Antibody Fv variants against a Nonomuraea XRE-family regulator

The starting design is an antibody Fv that sits on a largely helical patch of its target, a Nonomuraea transcriptional regulator with an XRE-family helix-turn-helix domain.

Target: MTESLGRYLEAARVQAGHSLRHLARVTGLSFSSLYRILNDEVERPSAANLAALARALDLPVSEVFTRAGITGLADLDTLLRAEYGLSDQAIAEIHAIIDADRQKGEQP

Starting Fv: VH: QVQLVQSGAEVKKPGASVKVSCKAFGYTFTTSEIHWVRQAPGQGLEWVGWIDANDGLARYAQKFQGRVTMTRDTSISTAYMELSRLRSDDTAVYYCARDYMGGYRPLDSWGQGTMVTVSS VL: DIQMTQSPSSVSASVGDRVTIACQASQYINDYLNWYQQRPGKAPQLLIYAASNLQSGVPSRFSGSGSGTDFTLTINSLQPEDFATYYCQQDFNVSLTFGGGTKLEIK

Binder residues are marked HC (heavy chain) or LC (light chain) and numbered sequentially along each chain, without an antibody numbering scheme. All structures and outcomes here are computed, and none has been checked by experiment.

HC Glu33 and HC Asp99 both form salt bridges with target Arg21, while HC Trp50 lies against target Phe31. The rest of CDR-H2 reaches target Ser32, Tyr35, Arg36 and Glu41. The light chain mainly covers the target stretch from Arg13 to His22. Each round mutates the template, meaning the best design so far.

Round 1. HC D99Q scores above the starting design and becomes the template. In CDR-H3, a salt bridge to target Arg21 gives way to a hydrogen bond, with packing preserved. The backbones of LC Asn93 and LC Val94 also gain hydrogen bonds to that arginine. Since HC Glu33 already pairs with it, a neutral amide may fit better here than another acid.

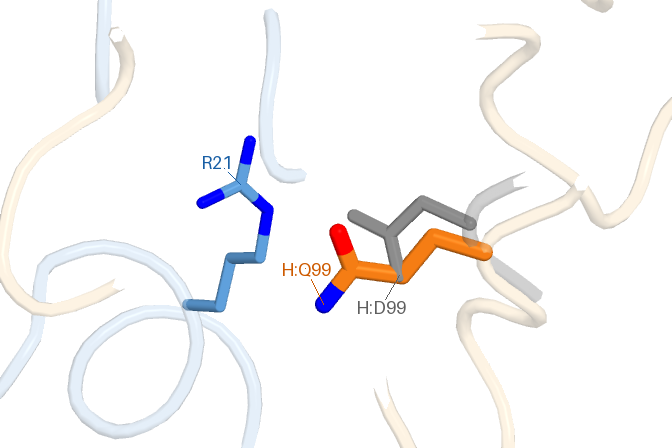
HC D99Q beside target Arg21, with the old side chain in gray, the new one in orange and the target in blue. In every panel, a dashed line is a polar contact in that particular model; a bond that most other predictions lack is treated as absent in the text.

Round 2. HC Y104M + LC L96Y scores about level with the template, which is kept. Methionine only grazes target Arg25, where HC Tyr104 rested. The new CDR-L3 tyrosine hydrogen-bonds to target Arg21, but the backbone bonds from LC Asn93 and LC Val94 to that residue disappear. The gains and losses may cancel.

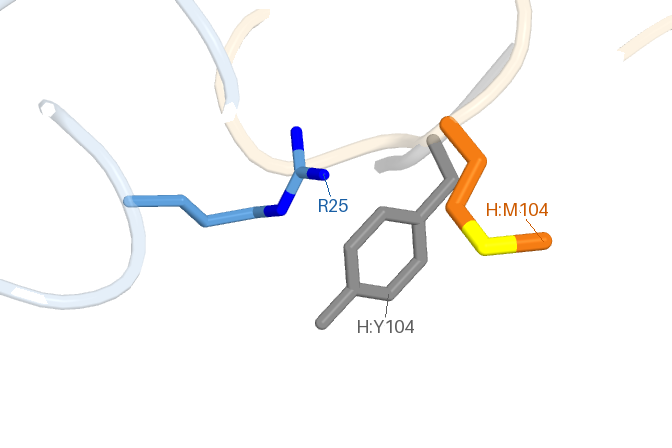
HC Y104M beside target Arg25.

Round 3. HC R59T brings a large predicted loss and is dropped. In the template, this CDR-H2 arginine lies against target Tyr35, hydrogen-bonds to it and forms a salt bridge with target Glu41. The variant cannot be placed reliably on the target, so its contacts are unknown. Threonine probably lacks both the reach and the charge for this role.

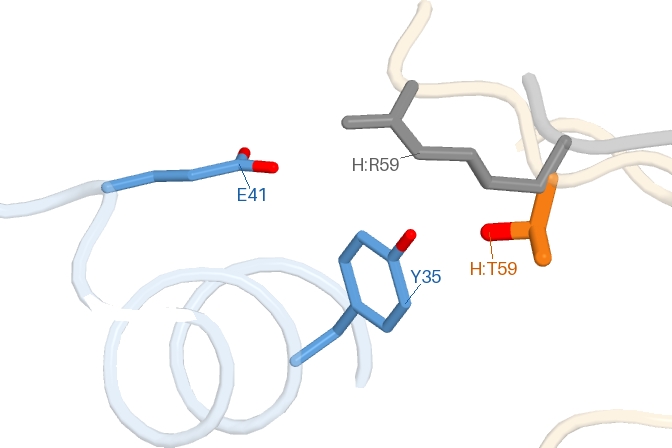
HC R59T with target Tyr35 and Glu41.

Round 4. HC Q99E + LC F92Y scores far below the template, and no dependable complex emerges. Glutamate puts an acid back alongside HC Glu33 near target Arg21. Tyrosine adds a hydroxyl to the CDR-L3 ring that covers target Val14, Gly17, His18 and Ser19. Crowded negative charge is a plausible cause, though this round cannot separate the mutations.

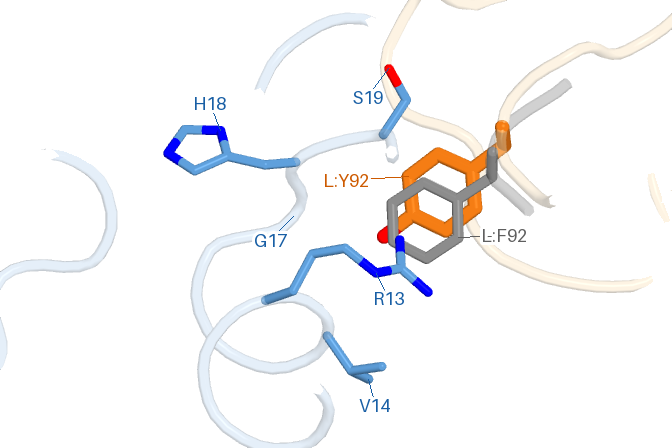
LC F92Y with target Arg13, Val14, Gly17, His18 and Ser19.

Round 5. With LC F92D + LC L96Q, the modelled interface deteriorates sharply, leaving the binding geometry uncertain. Aspartate replaces the aromatic ring over target Val14 and the following loop with a small charged group, while glutamine replaces a leucine that hardly reaches target Arg21. Loss of the ring seems the likelier cause, but neither mutation is tested alone.

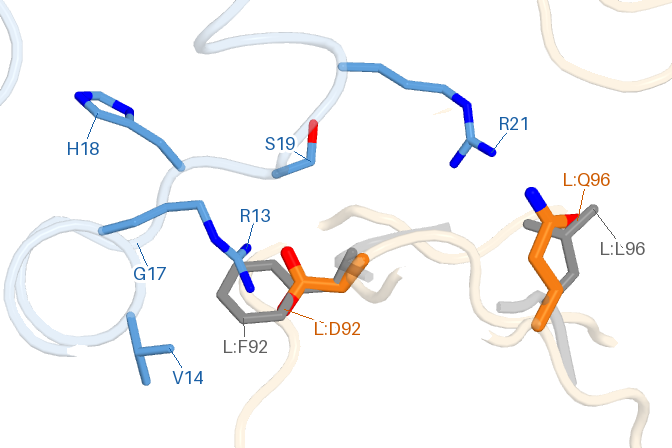
LC F92D + LC L96Q laid onto the template's pose, with target Arg13, Val14, Gly17, His18, Ser19 and Arg21.

Round 6. HC E33D + LC N30R is predicted to diminish binding severely. In the template, HC Glu33 of CDR-H1 pairs with target Arg21 and touches target Phe31, and LC Asn30 of CDR-L1 hydrogen-bonds to the backbone of target Gly17. The variant has no trustworthy placement. The shorter acid may fall short of its partner, or the long arginine may not fit against the target loop.

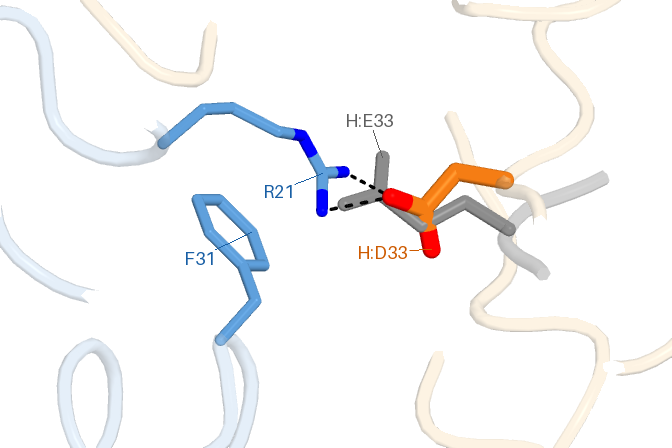
HC E33D with target Arg21 and Phe31.

Round 7. HC R59H + LC D91W is expected to hurt badly, and the model settles on no reliable arrangement. Histidine is shorter than arginine and mostly neutral, so it is unlikely to hold both target Tyr35 and Glu41. Tryptophan may also crowd the space where LC Asp91 brushes target Ser19 and Arg21.

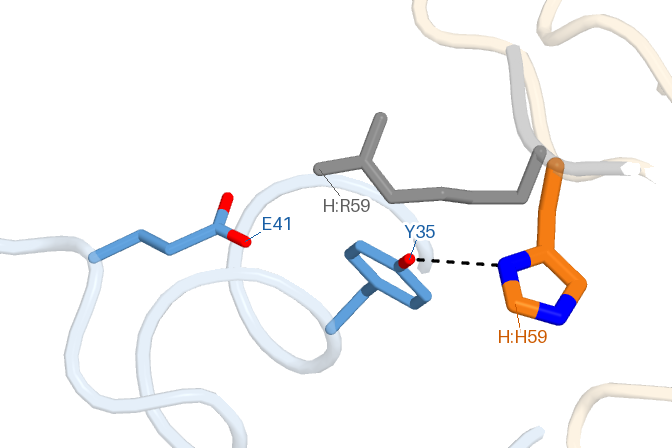
HC R59H with target Tyr35 and Glu41.

Round 8. HC L57P + HC Q99S gives a large predicted loss. HC Leu57 normally nestles against target Ser32, Tyr35 and Arg36, and HC Gln99 hydrogen-bonds to target Arg21. The new contacts are too uncertain to read. Proline could distort CDR-H2 while removing packing surface, and serine may be too short to replace glutamine.

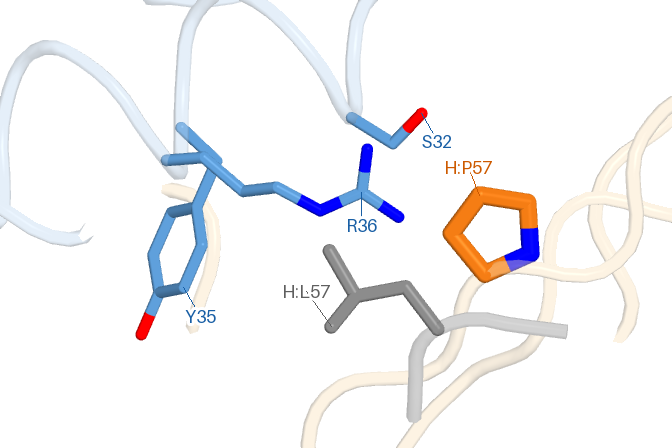
HC L57P with target Ser32, Tyr35 and Arg36.

Round 9. HC Y104P + LC F92Y scores below the template and is set aside. Proline keeps only a glancing contact with target Arg25. LC Tyr92 preserves most of the phenylalanine's contacts but trades packing on target Val14 for a hydrogen bond to its backbone. Target Arg21 also loses its hydrogen bonds to HC Gln99 and the LC Val94 backbone. Because F92Y permits a defined complex here, HC Q99E probably contributes to the steeper fall in round 4.

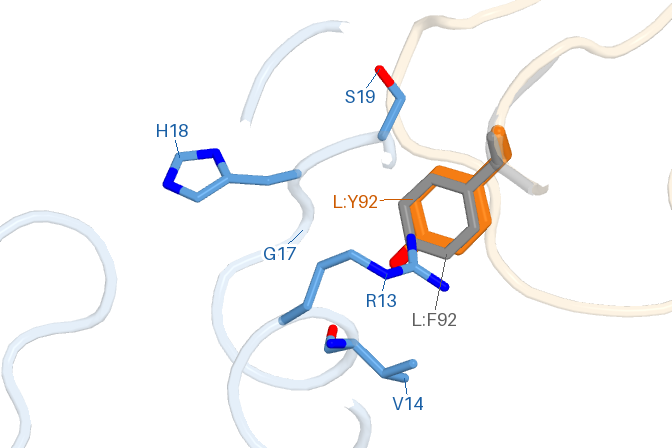
LC F92Y against target Arg13, Val14 and Gly17 through Ser19.

Round 10. HC R59M is predicted to diminish binding, so arginine stays. Methionine still lies against target Tyr35, but it loses the hydrogen bond to that residue and the salt bridge to target Glu41. The loss is milder than with threonine, which suggests that arginine's long stem and its charged tip both contribute.

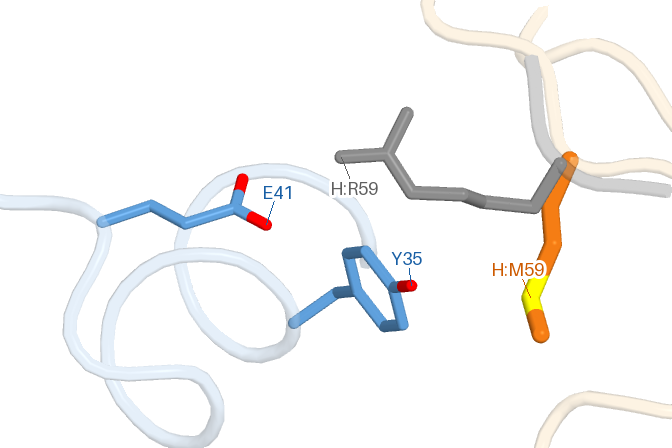
HC R59M with target Tyr35 and Glu41.

Round 11. LC N30S + LC N93S scores far below the template and yields no credible docking. The asparagines hydrogen-bond to the backbone of target Gly17 and to target Arg13, respectively. Serine is polar too, but may be too short to make these bonds. The share of each mutation is unresolved.

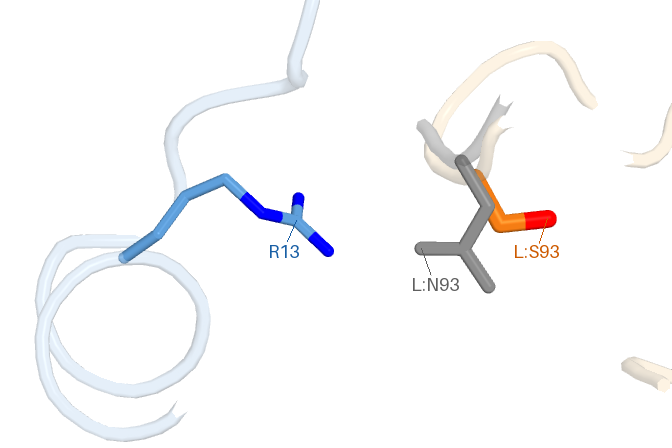
LC N93S beside target Arg13.

Round 12. With HC E33L + HC Q99D, the modelled interface improves, and the pair is carried into the template. Leucine keeps the contact with target Phe31 and leaves the salt bridge with target Arg21 to the restored HC Asp99. New packing appears between HC Trp50 and target Tyr35, HC Met101 and target Phe31, and HC Pro106 and target Arg21, although LC Phe92 and LC Asn93 give up some contacts. As in round 1, only one of HC positions 33 and 99 is acidic. This arrangement may be better because it also gives the target's aromatic ring a hydrophobic neighbor.

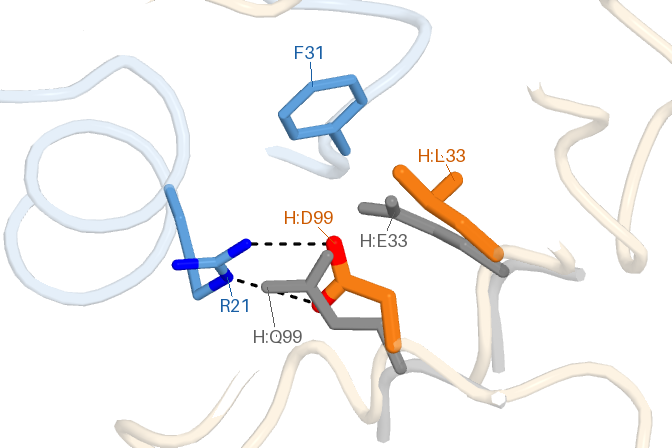
HC E33L + HC Q99D with target Arg21 and Phe31.

Round 13. HC D52I + LC V94P leaves predicted binding essentially unchanged, and the template stands. Isoleucine swaps a hydrogen bond to target Ser32 for packing against it. Proline retains the valine's contacts with target Leu20 and Tyr35 but not Phe31, and HC Pro106 no longer rests on target Arg21. Both mutated positions appear to have some latitude, at least in combination.

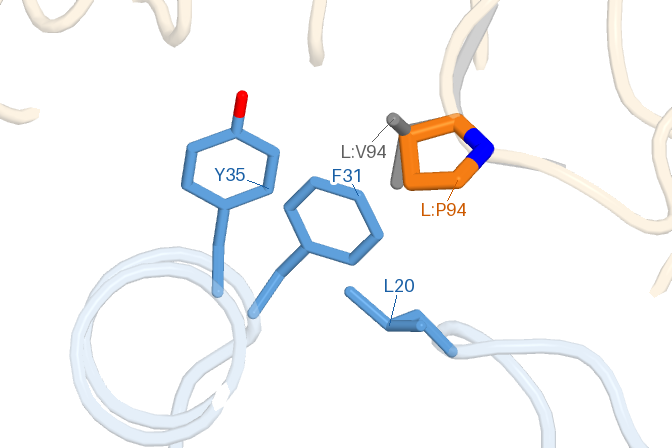
LC V94P with target Leu20, Phe31 and Tyr35.

Round 14. HC W50P + HC Y104W is expected to hurt and is not kept. HC Trp50 spans target Phe31 and Tyr35, whereas proline makes no lasting contact. The new HC Trp104 lies against target Arg25 as tyrosine did, and the HC Gly102 backbone gains a hydrogen bond to that arginine. The contacts therefore point to the missing CDR-H2 ring, without isolating it.

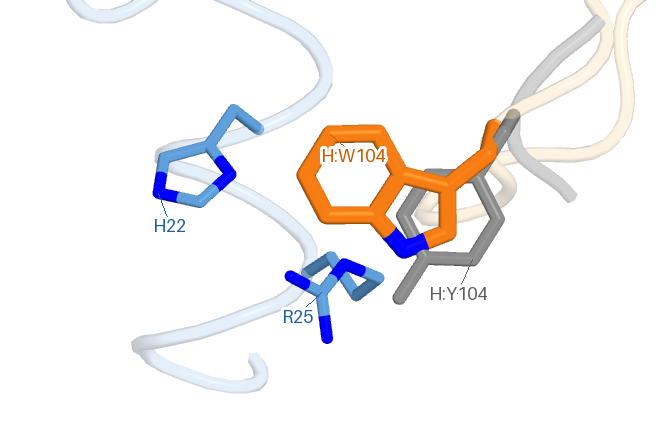
HC Y104W with target His22 and Arg25.

Round 15. HC M101I + HC Y104P delivers a predicted gain and becomes the template. Isoleucine meets target Phe31 as methionine did, while proline gives up tyrosine's packing and only skims target Arg21 and Arg25. These contacts do not explain the gain. A branched side chain and a proline might stiffen CDR-H3 in a useful shape, but Y104P also features in the loss of round 9, so neither mutation can be credited alone.

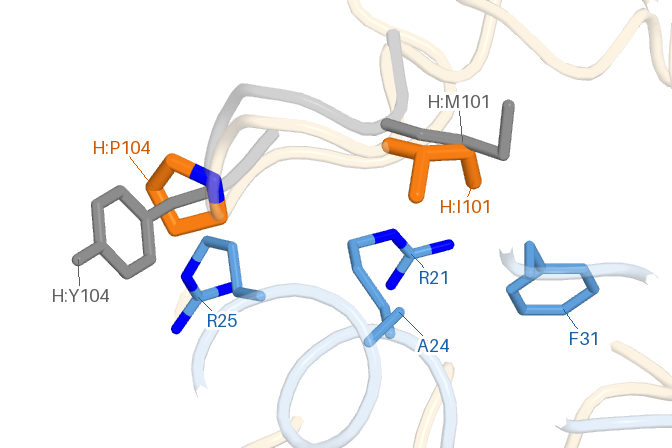
HC M101I + HC Y104P with target Arg21, Ala24, Arg25 and Phe31.

The round 15 design is the best overall and scores far above the start. It carries HC E33L + HC M101I + HC Y104P, with HC Asp99 back in place and the light chain unchanged.

Final Fv: VH: QVQLVQSGAEVKKPGASVKVSCKAFGYTFTTSLIHWVRQAPGQGLEWVGWIDANDGLARYAQKFQGRVTMTRDTSISTAYMELSRLRSDDTAVYYCARDYIGGPRPLDSWGQGTMVTVSS VL: DIQMTQSPSSVSASVGDRVTIACQASQYINDYLNWYQQRPGKAPQLLIYAASNLQSGVPSRFSGSGSGTDFTLTINSLQPEDFATYYCQQDFNVSLTFGGGTKLEIK

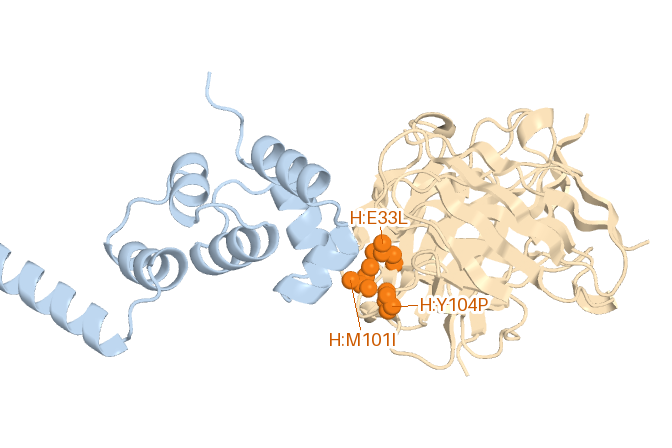
The whole final complex, with the target in pale blue, the binder in pale orange and the side chains that differ from the start as orange spheres.

The final interface is modelled with confidence, and the predictions favor a hydrophobic surround for target Phe31, supplied by HC Leu33, HC Trp50, HC Ile101 and LC Val94. Nearby, target Arg21 takes salt bridges from HC Asp99 and LC Asp91. Of the pairings tried at HC positions 33 and 99, leucine with aspartate fares best.

In CDR-H2, the predictions favor a long, positive side chain at HC 59, where arginine engages both target Tyr35 and Glu41. HC Leu57 adds packing, and HC Asp55, which is never varied, pairs with target Arg36. On the light chain, the favored design keeps the ring of LC Phe92 over target Val14, Gly17 and His18, flanked by hydrogen bonds from LC Asn30 and LC Asn93. HC 52, HC 104 and LC 94 look more permissive.

The clearest change to avoid is replacing HC Arg59. On the less direct evidence of paired mutations, the predictions also disfavor proline at HC 50 or HC 57, an acid at LC 92, bulk at LC 91 and loss of the light-chain asparagine contacts, as well as acids at HC 33 and HC 99 together.